Researcher: The target is the bacterial pEK499-p136 HEPN domain-containing protein: MSAYLKQEFDFIERTKTIIEQYDAIKDSKKYEVTLFMNCFIGLLILPQQHWYDKLPDIGISEKEWGISPDDISFIKKCEKKDINNISRHLRNSISHYRFTAFKDDSNNISKISFHDNNKHDVKTFEATLSVSSLKKFVFRFSELLCDIMKKEKIEL

The starting minibinder is: SAEDNLADFNAELLSAIADLVRRYEREGKTEEARDKLRLAEGMASSILRGFPDNPEVARRVAEIMS

Computed backbone of the complex, before any changes:
Amino acid sequence: MSAYLKQEFDFIERTKTIIEQYDAIKDSKKYEVTLFMNCFIGLLILPQQHWYDKLPDIGISEKEWGISPDDISFIKKCEKKDINNISRHLRNSISHYRFTAFKDDSNNISKISFHDNNKHDVKTFEATLSVSSLKKFVFRFSELLCDIMKKEKIEL
Amino acid sequence: SAEDNLADFNAELLSAIADLVRRYEREGKTEEARDKLRLAEGMASSILRGFPDNPEVARRVAEIMS
Repeated sequence: MSAYLKQEFDFIERTKTIIEQYDAIKDSKKYEVTLFMNCFIGLLILPQQHWYDKLPDIGISEKEWGISPDDISFIKKCEKKDINNISRHLRNSISHYRFTAFKDDSNNISKISFHDNNKHDVKTFEATLSVSSLKKFVFRFSELLCDIMKKEKIEL
Repeated sequence: SAEDNLADFNAELLSAIADLVRRYEREGKTEEARDKLRLAEGMASSILRGFPDNPEVARRVAEIMS
């Protein structure tokens, strides 16, 4: 197993662990946006395409993914709202820095909006996630990636 | 401390993104490298804002982004 592949698996496993540790920290909300946004970025950007090719066509509503169909304001007509399609759009959104944070009435970041475009700058995806939805998605997606990597018998 | 673990993990994450930038540069994927660098810069800023009282993390961020 290459050093890079072990590094990917290590980050995915540690993402799960750090989320669990965060839930145990008293007064942890001050780190919430920084931690989960950065975890979200890492979780979507660091895995190689090989792992994205193995993502299941599970509908977003079939498990507690944190993202609901109503969070997605636009997706291409030919695409189902499943984990495969949604995660690819979120990765593209992040890769091209196409996301914006929104603050609530208390001046705290409460939602992040993501969009994706094709090469002609035509919108292909738009979703708005609460910080709570982001946290849950990060955990569930890290679980999924760990399970996929383990089935390929890639061990650290 | 638990807060130090969070800060350390964020710095290691930034380091992994920076390594990805270098890989894309070596592969000649200039646009992808530039996009990942912008992402790393945003992440670095986020870490510094999120852990403002952690000088070790600030030093690590500066080292990674140099």

Modeller: Every structure and binding effect here, however plausible, is computed rather than measured.

Researcher: What comes of changing the binder's F to Y at position 9 and G to F at position 42?

Modeller: The mutant outperforms the starting design in silico and becomes the incumbent. On the binder's first helix, Y9 keeps the ring's contacts with target F11, R14, T15, I18 and C39 and adds a hydrogen bond to T15. On the second helix, glycine only grazes target Y97, whereas F42 lies against M37, I41, Y97 and F99. Covering that hydrophobic patch plausibly helps, though the two substitutions share the credit.

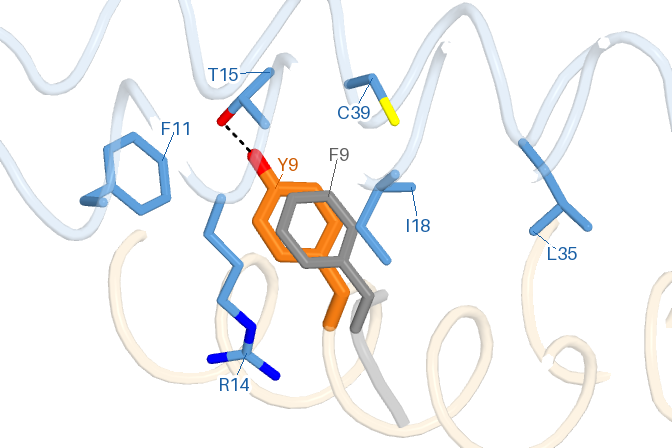
F to Y at position 9 near target F11, T15 and I18, with the old side chain gray, the new orange and target residues blue. The close-ups each come from a single predicted structure, whose polar contacts are dashed; the text follows the consensus of the predictions, so the two can differ.

Researcher: What about N to K at position 10, E to Y at 12, and F to Y at both 42 and 51?

Modeller: That is predicted to be severely damaging. In the incumbent, these positions supply a hydrogen bond to target N38, a salt bridge to R14, and packing against the hydrophobic patch and Y31. The mutant cannot be placed reliably, so the cause stays unclear.

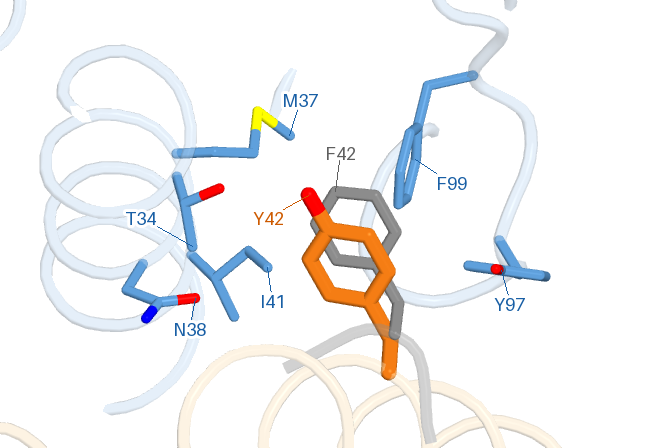
F to Y at position 42, with target M37, I41, Y97 and F99.

Researcher: And A to L at position 2 with D to N at 35?

Modeller: The pair is predicted to be tolerated, without displacing the incumbent. Either residue at binder position 2 touches target I25. The neutral amide at 35 stays against target H96 but loses aspartate's hydrogen bond, suggesting that bond is dispensable.

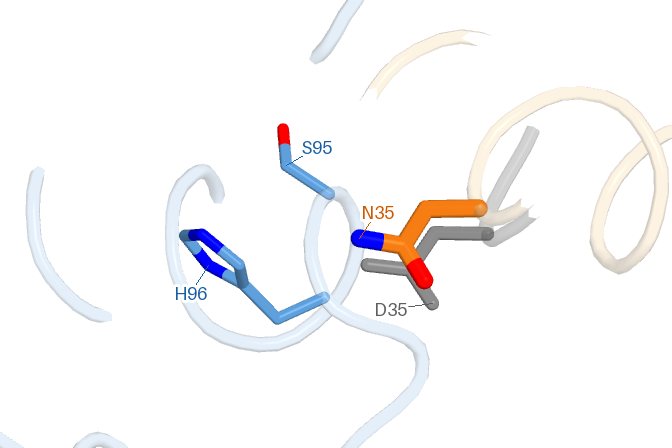
D to N at position 35, beside target S95 and H96.

Researcher: Suppose A to L at position 2 comes with N to Q at 10.

Modeller: The mutant is about level by the score, so the incumbent stays. Binder L2 now reaches target Q21 and A24 as well as I25. The longer Q10 keeps the hydrogen bond to target N38 and also meets target L35. These extra contacts bring no evident benefit.

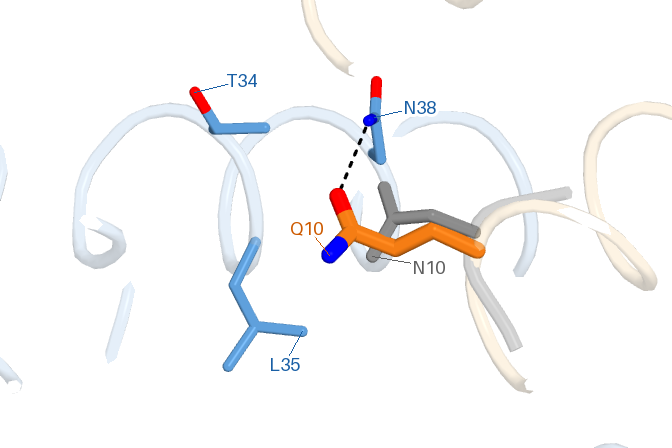
N to Q at position 10, with target T34, L35 and N38.

Researcher: How about L to R at position 13, I to V at 17, L to K at 39 and F to S at 42?

Modeller: This underperforms badly in silico. The incumbent's four hydrophobic side chains cover target residues including F11, I41, I45, L46 and F99. No dependable pose emerges for the mutant, but adding charges and shrinking side chains probably suits that nonpolar surface poorly.

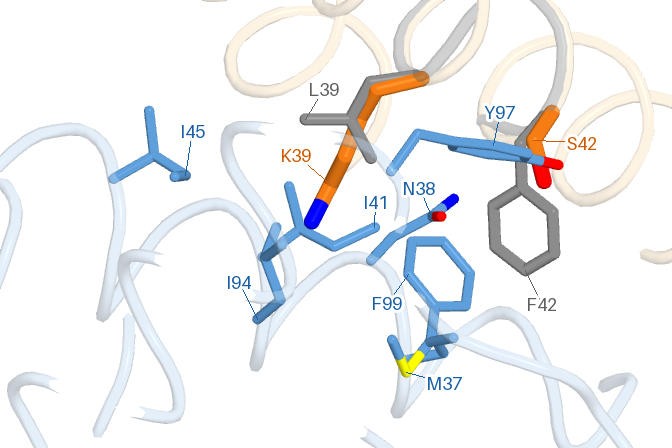
L to K at position 39 and F to S at 42, overlaid on the earlier pose near target I41, I94, Y97 and F99.

Researcher: What of L to V at position 20, D to I at 35, M to K at 43 and S to A at 46?

Modeller: Together they are predicted to impair binding greatly. The incumbent's M43 rests against target N38 and I41, while its D35 and S46 hydrogen-bond to target H96 and T34; its L20 makes little contact. Burying lysine could be costly, but the mutant's placement is too uncertain to tell.

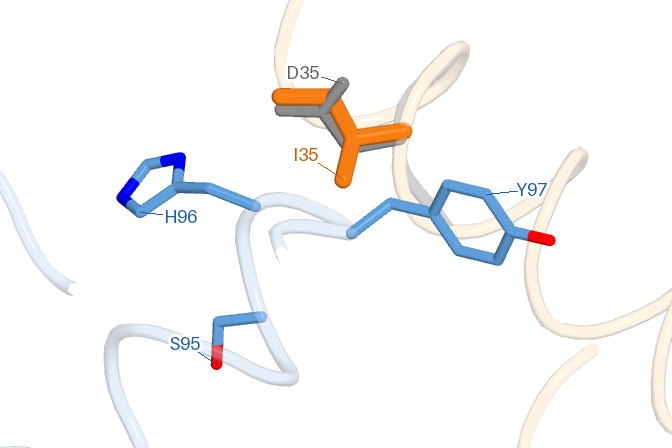
D to I at position 35, superimposed on the earlier pose beside target S95, H96 and Y97.

Researcher: What does D to L at position 35 do?

Modeller: It is predicted to be highly advantageous, and this mutant becomes the incumbent. Leucine gives up the hydrogen bond to target H96 while still resting against it. Elsewhere, binder E3, N5 and L13 gain contacts with target I25, Q21 and C39, respectively. Since asparagine brought no gain in its earlier pairing, nonpolar packing may matter more here than simply removing the charge.

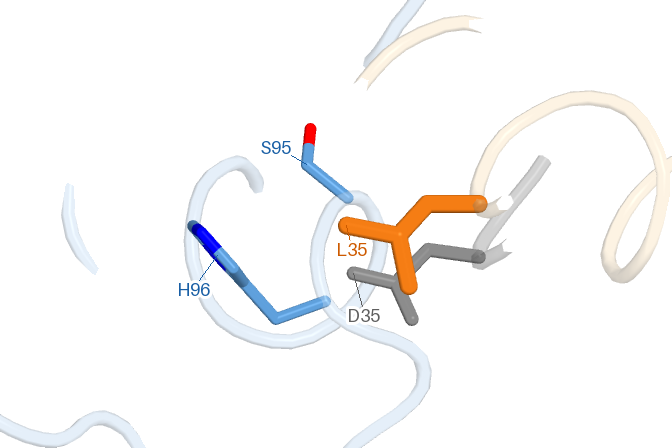
D to L at position 35, next to target S95 and H96.

Researcher: And E to Y at position 12, L to N at 35, K to I at 36 and S to I at 46?

Modeller: The combination is superior by the score, and all four carry forward. Binder Y12 trades a salt bridge with target R14 for packing against F11 and R14. Binder N35 still touches target H96, and position 36 shifts from target I45 to S95. Binder I46 loses serine's side-chain hydrogen bond to target T34, keeps the backbone one and meets N38. Added nonpolar contact may outweigh giving up leucine, but no substitution is isolated.

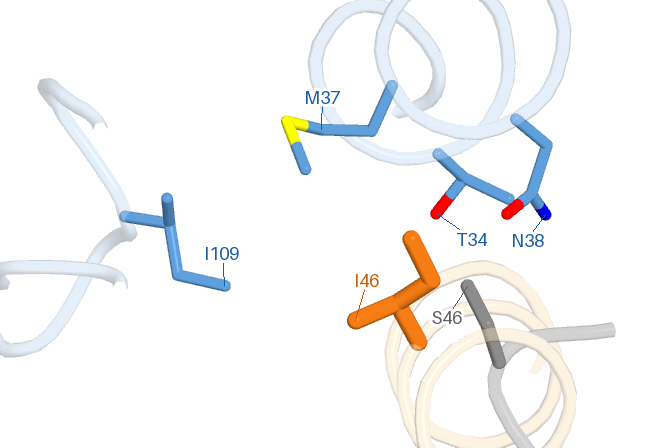
S to I at position 46, among target T34, M37, N38 and I109.

Researcher: What happens with I to V at position 46?

Modeller: Valine is predicted to be tolerated, with no real gain, so isoleucine stays. The backbone hydrogen bond to target T34 persists, while packing moves from N38 to T34. Either branched nonpolar side chain seems adequate.

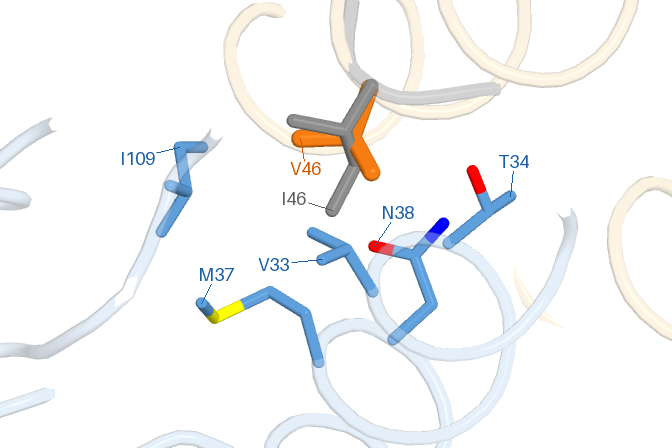
I to V at position 46, with target T34, M37 and N38.

Researcher: And L to I at position 13 with M to K at 43?

Modeller: By the score, this mutant is far inferior. Binder I13 retains contact with target F11 and N38. Binder K43, like methionine, touches target N38 and I41, and even adds a hydrogen bond to N38. That may not repay the cost of burying a charge, although isoleucine's different branching could also contribute.

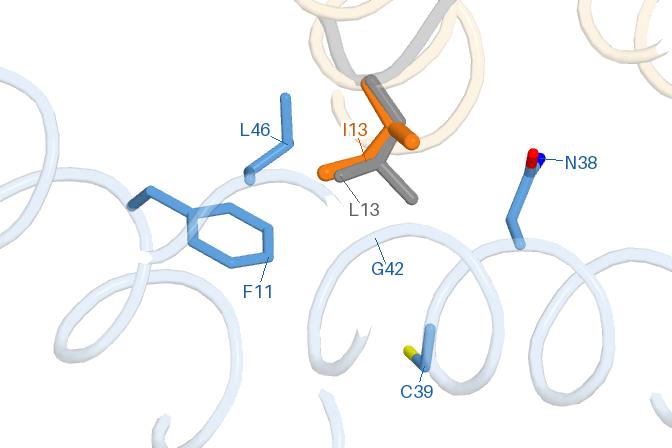
L to I at position 13, near target F11, N38 and C39.

Researcher: How do E to A at position 3 and I to H at 47 fare?

Modeller: They underperform in silico. Alanine still touches target Y31 but cannot make glutamate's hydrogen bond to it. Binder position 47 only skims target T34 and N38 either way. The lost bond is the visible difference, but histidine cannot be cleared of blame.

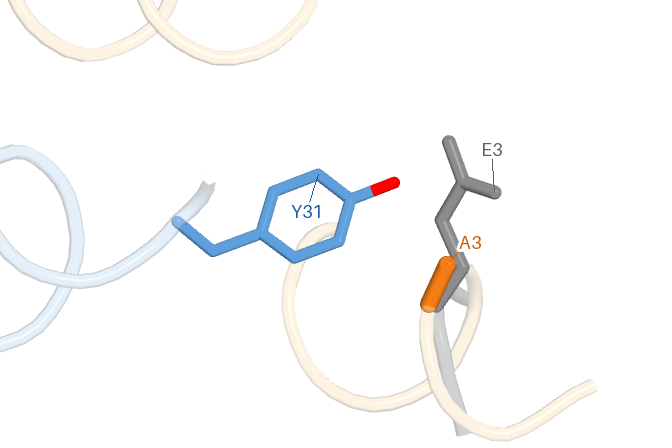
E to A at position 3, beside target Y31.

Researcher: Consider D to N at position 8, N to E at 10, L to F at 39 and M to L at 43.

Modeller: The set is predicted to be very damaging. Binder position 8 is peripheral, and E10 keeps a hydrogen bond to target N38. The bulkier F39 gains target I45 and Y97 but loses F99, while binder L43 loses target I41. Binder F42 also leaves target M37 and I41, so the substitutions may disrupt how these neighbouring side chains fit together.

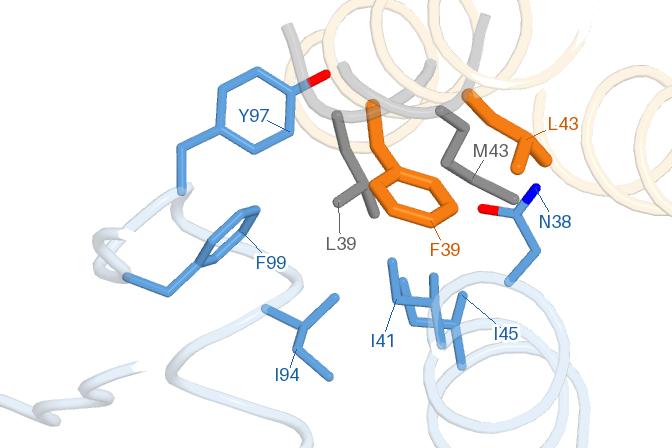
L to F at position 39 and M to L at 43, with target N38, I41, Y97 and F99.

Researcher: What about F to R at position 51?

Modeller: Arginine is predicted to impair binding sharply. This binder loop position touches target Y31 before and after, but binder N10 loses its hydrogen bond to target N38, and binder F42 loses target A101. New contacts form around binder positions 20 to 24. Perhaps the aromatic ring helps seat the whole binder; the local contact alone does not explain the drop.

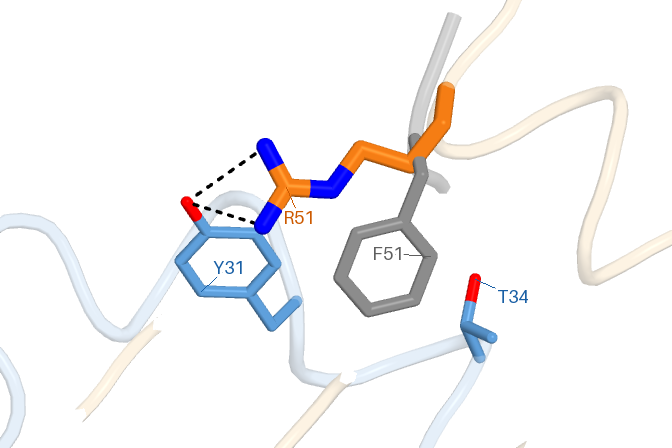
F to R at position 51, near target Y31 and T34.

Researcher: And Y to E at position 12, R to E at 38, F to D at 42 and I to N at 46?

Modeller: In silico, the mutant underperforms by a wide margin. Binder E12 regains the salt bridge to target R14, but binder D42 keeps only Y97 of the target's hydrophobic patch, hydrogen-bonding to it. Binder E38 largely withdraws from target Y97, and binder N46 from target T34 and N38. The new polar bonds apparently cannot replace so much packing.

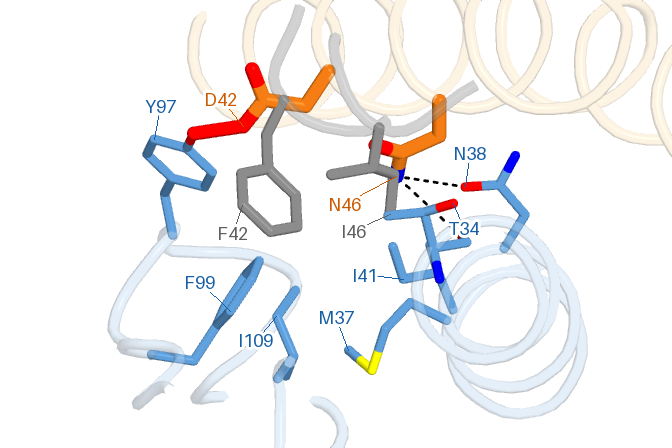
F to D at position 42 and I to N at 46, with target T34, M37, N38 and Y97.

Researcher: What follows from Y to E at position 9 and Y to V at 12?

Modeller: The result is inferior by the score. Binder E9 keeps a hydrogen bond to target T15 and forms a salt bridge with R14, but loses target L35 and C39. Binder V12 still touches target F11 and R14. Broad rings probably cover this surface better than the smaller replacements.

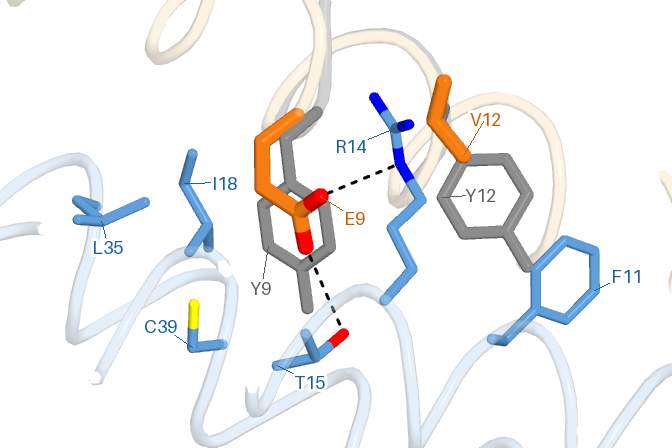
Y to E at position 9 and Y to V at 12, with target F11, R14, T15 and I18.

Researcher: Take N to A at position 5, L to V at 39, M to E at 43 and I to L at 47.

Modeller: These are predicted to impair binding. Binder positions 5 and 47 remain marginal. The shorter V39 retains target I94 but loses I41 and F99, and binder E43 brings a charge to methionine's place against target N38 and I41. Either change could account for the decline.

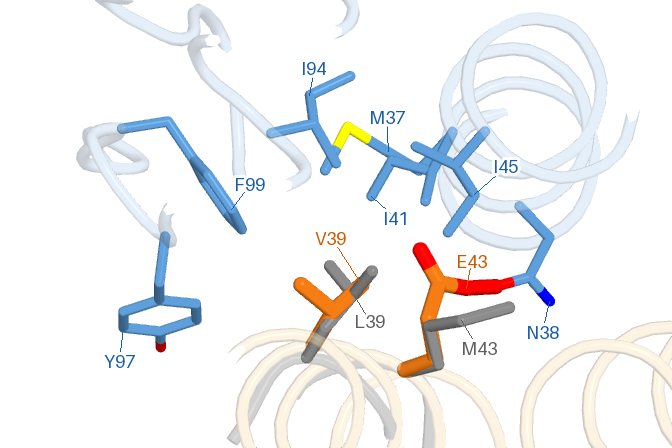
L to V at position 39 and M to E at 43, near target N38, I41, I94 and F99.

Researcher: How does L to F at position 6 compare?

Modeller: It performs about equally in silico, and the incumbent stays. The ring keeps target I18, Y31 and L35, exchanging I25 for Y22 and S28. This site seems to have room for either hydrophobic shape.

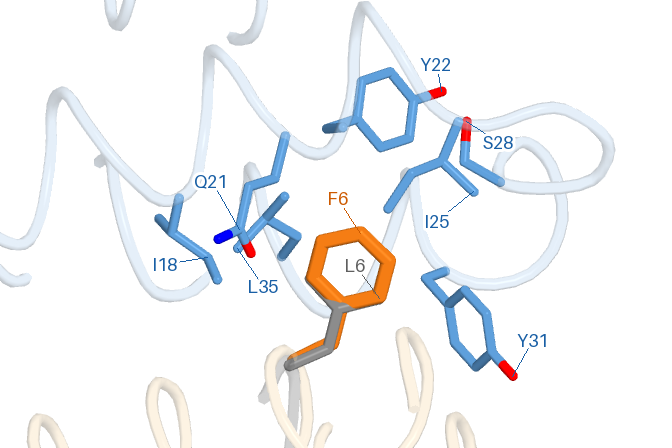
L to F at position 6, among target I18, Y22, I25, Y31 and L35.

Researcher: And D to W at position 8 with F to E at 42?

Modeller: That pair is predicted to be strongly damaging. Tryptophan finds no lasting target contact at an already marginal position. Binder E42 hydrogen-bonds to target Y97 but abandons M37, I41, F99 and A101. Binder N35 also loses target H96, and binder I46 its backbone bond to target T34. Uncovering the hydrophobic patch is the likelier cause.

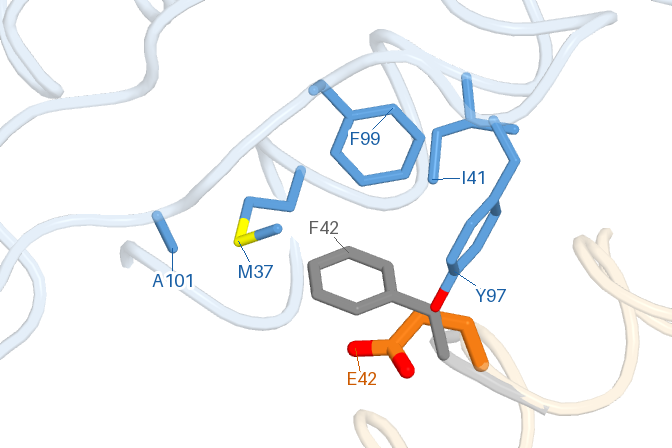
F to E at position 42, with target M37, I41, Y97, F99 and A101.

Researcher: What about L to M at position 13 and F to R at 42?

Modeller: The mutant is much inferior by the score. Binder M13 keeps leucine's contacts and adds target C39. Binder R42 reaches target Y97 and F99 but loses M37, I41 and A101, and the same H96 and T34 interactions disappear. A positive charge appears to suit this patch as poorly as a negative one, though position 42 never changes alone.

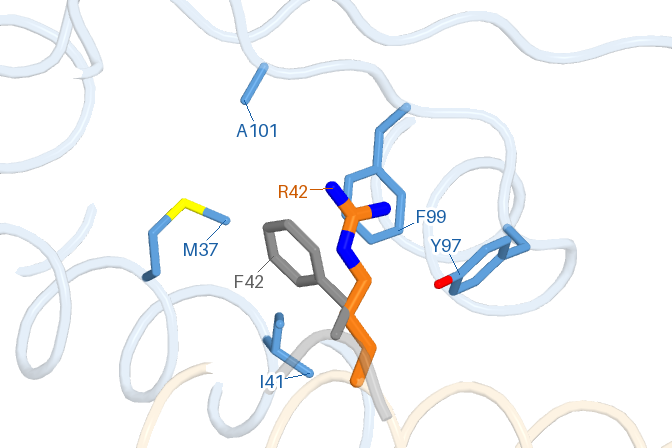
F to R at position 42, beside target M37, I41, Y97, F99 and A101.

Researcher: Which design is best overall?

Modeller: The incumbent, carrying Y9, Y12, N35, I36, F42 and I46, far outperforms the starting design in silico. Its sequence is: SAEDNLADYNAYLLSAIADLVRRYEREGKTEEARNILRLAEFMASIILRGFPDNPEVARRVAEIMS

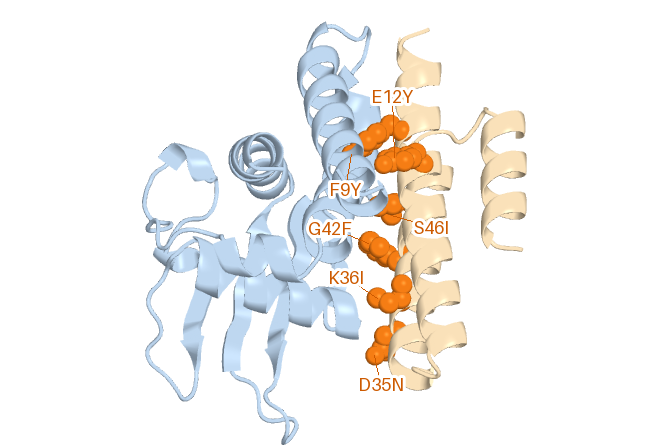
The whole final complex, with the target pale blue, the binder pale orange and side chains that differ from the start as orange spheres.

Researcher: What does this target want from a binder?

Modeller: The predictions favor two helices with a largely hydrophobic face. On the binder's second helix, that means F42 over target M37, I41, Y97 and F99, flanked by L39 and M43, with isoleucine or valine at 46. Leucine at binder position 35, against target H96, is the only gain isolated to one substitution, although the best design has asparagine there beside I36.

On the first helix, they favor tyrosines at 9 and 12 around target F11 and R14, leucine or phenylalanine at 6, and retaining the nonpolar L13 and I17. Hydrogen bonds from binder E3, Y9 and N10 to target Y31, T15 and N38 accompany that packing, and the binder's loop does much better with F51 than with arginine.

They disfavor charges at binder positions 39, 42 and 43, and reshaping that cluster, though this evidence comes from combined substitutions. Mutants that gain a hydrogen bond or salt bridge while surrendering hydrophobic coverage repeatedly fall behind.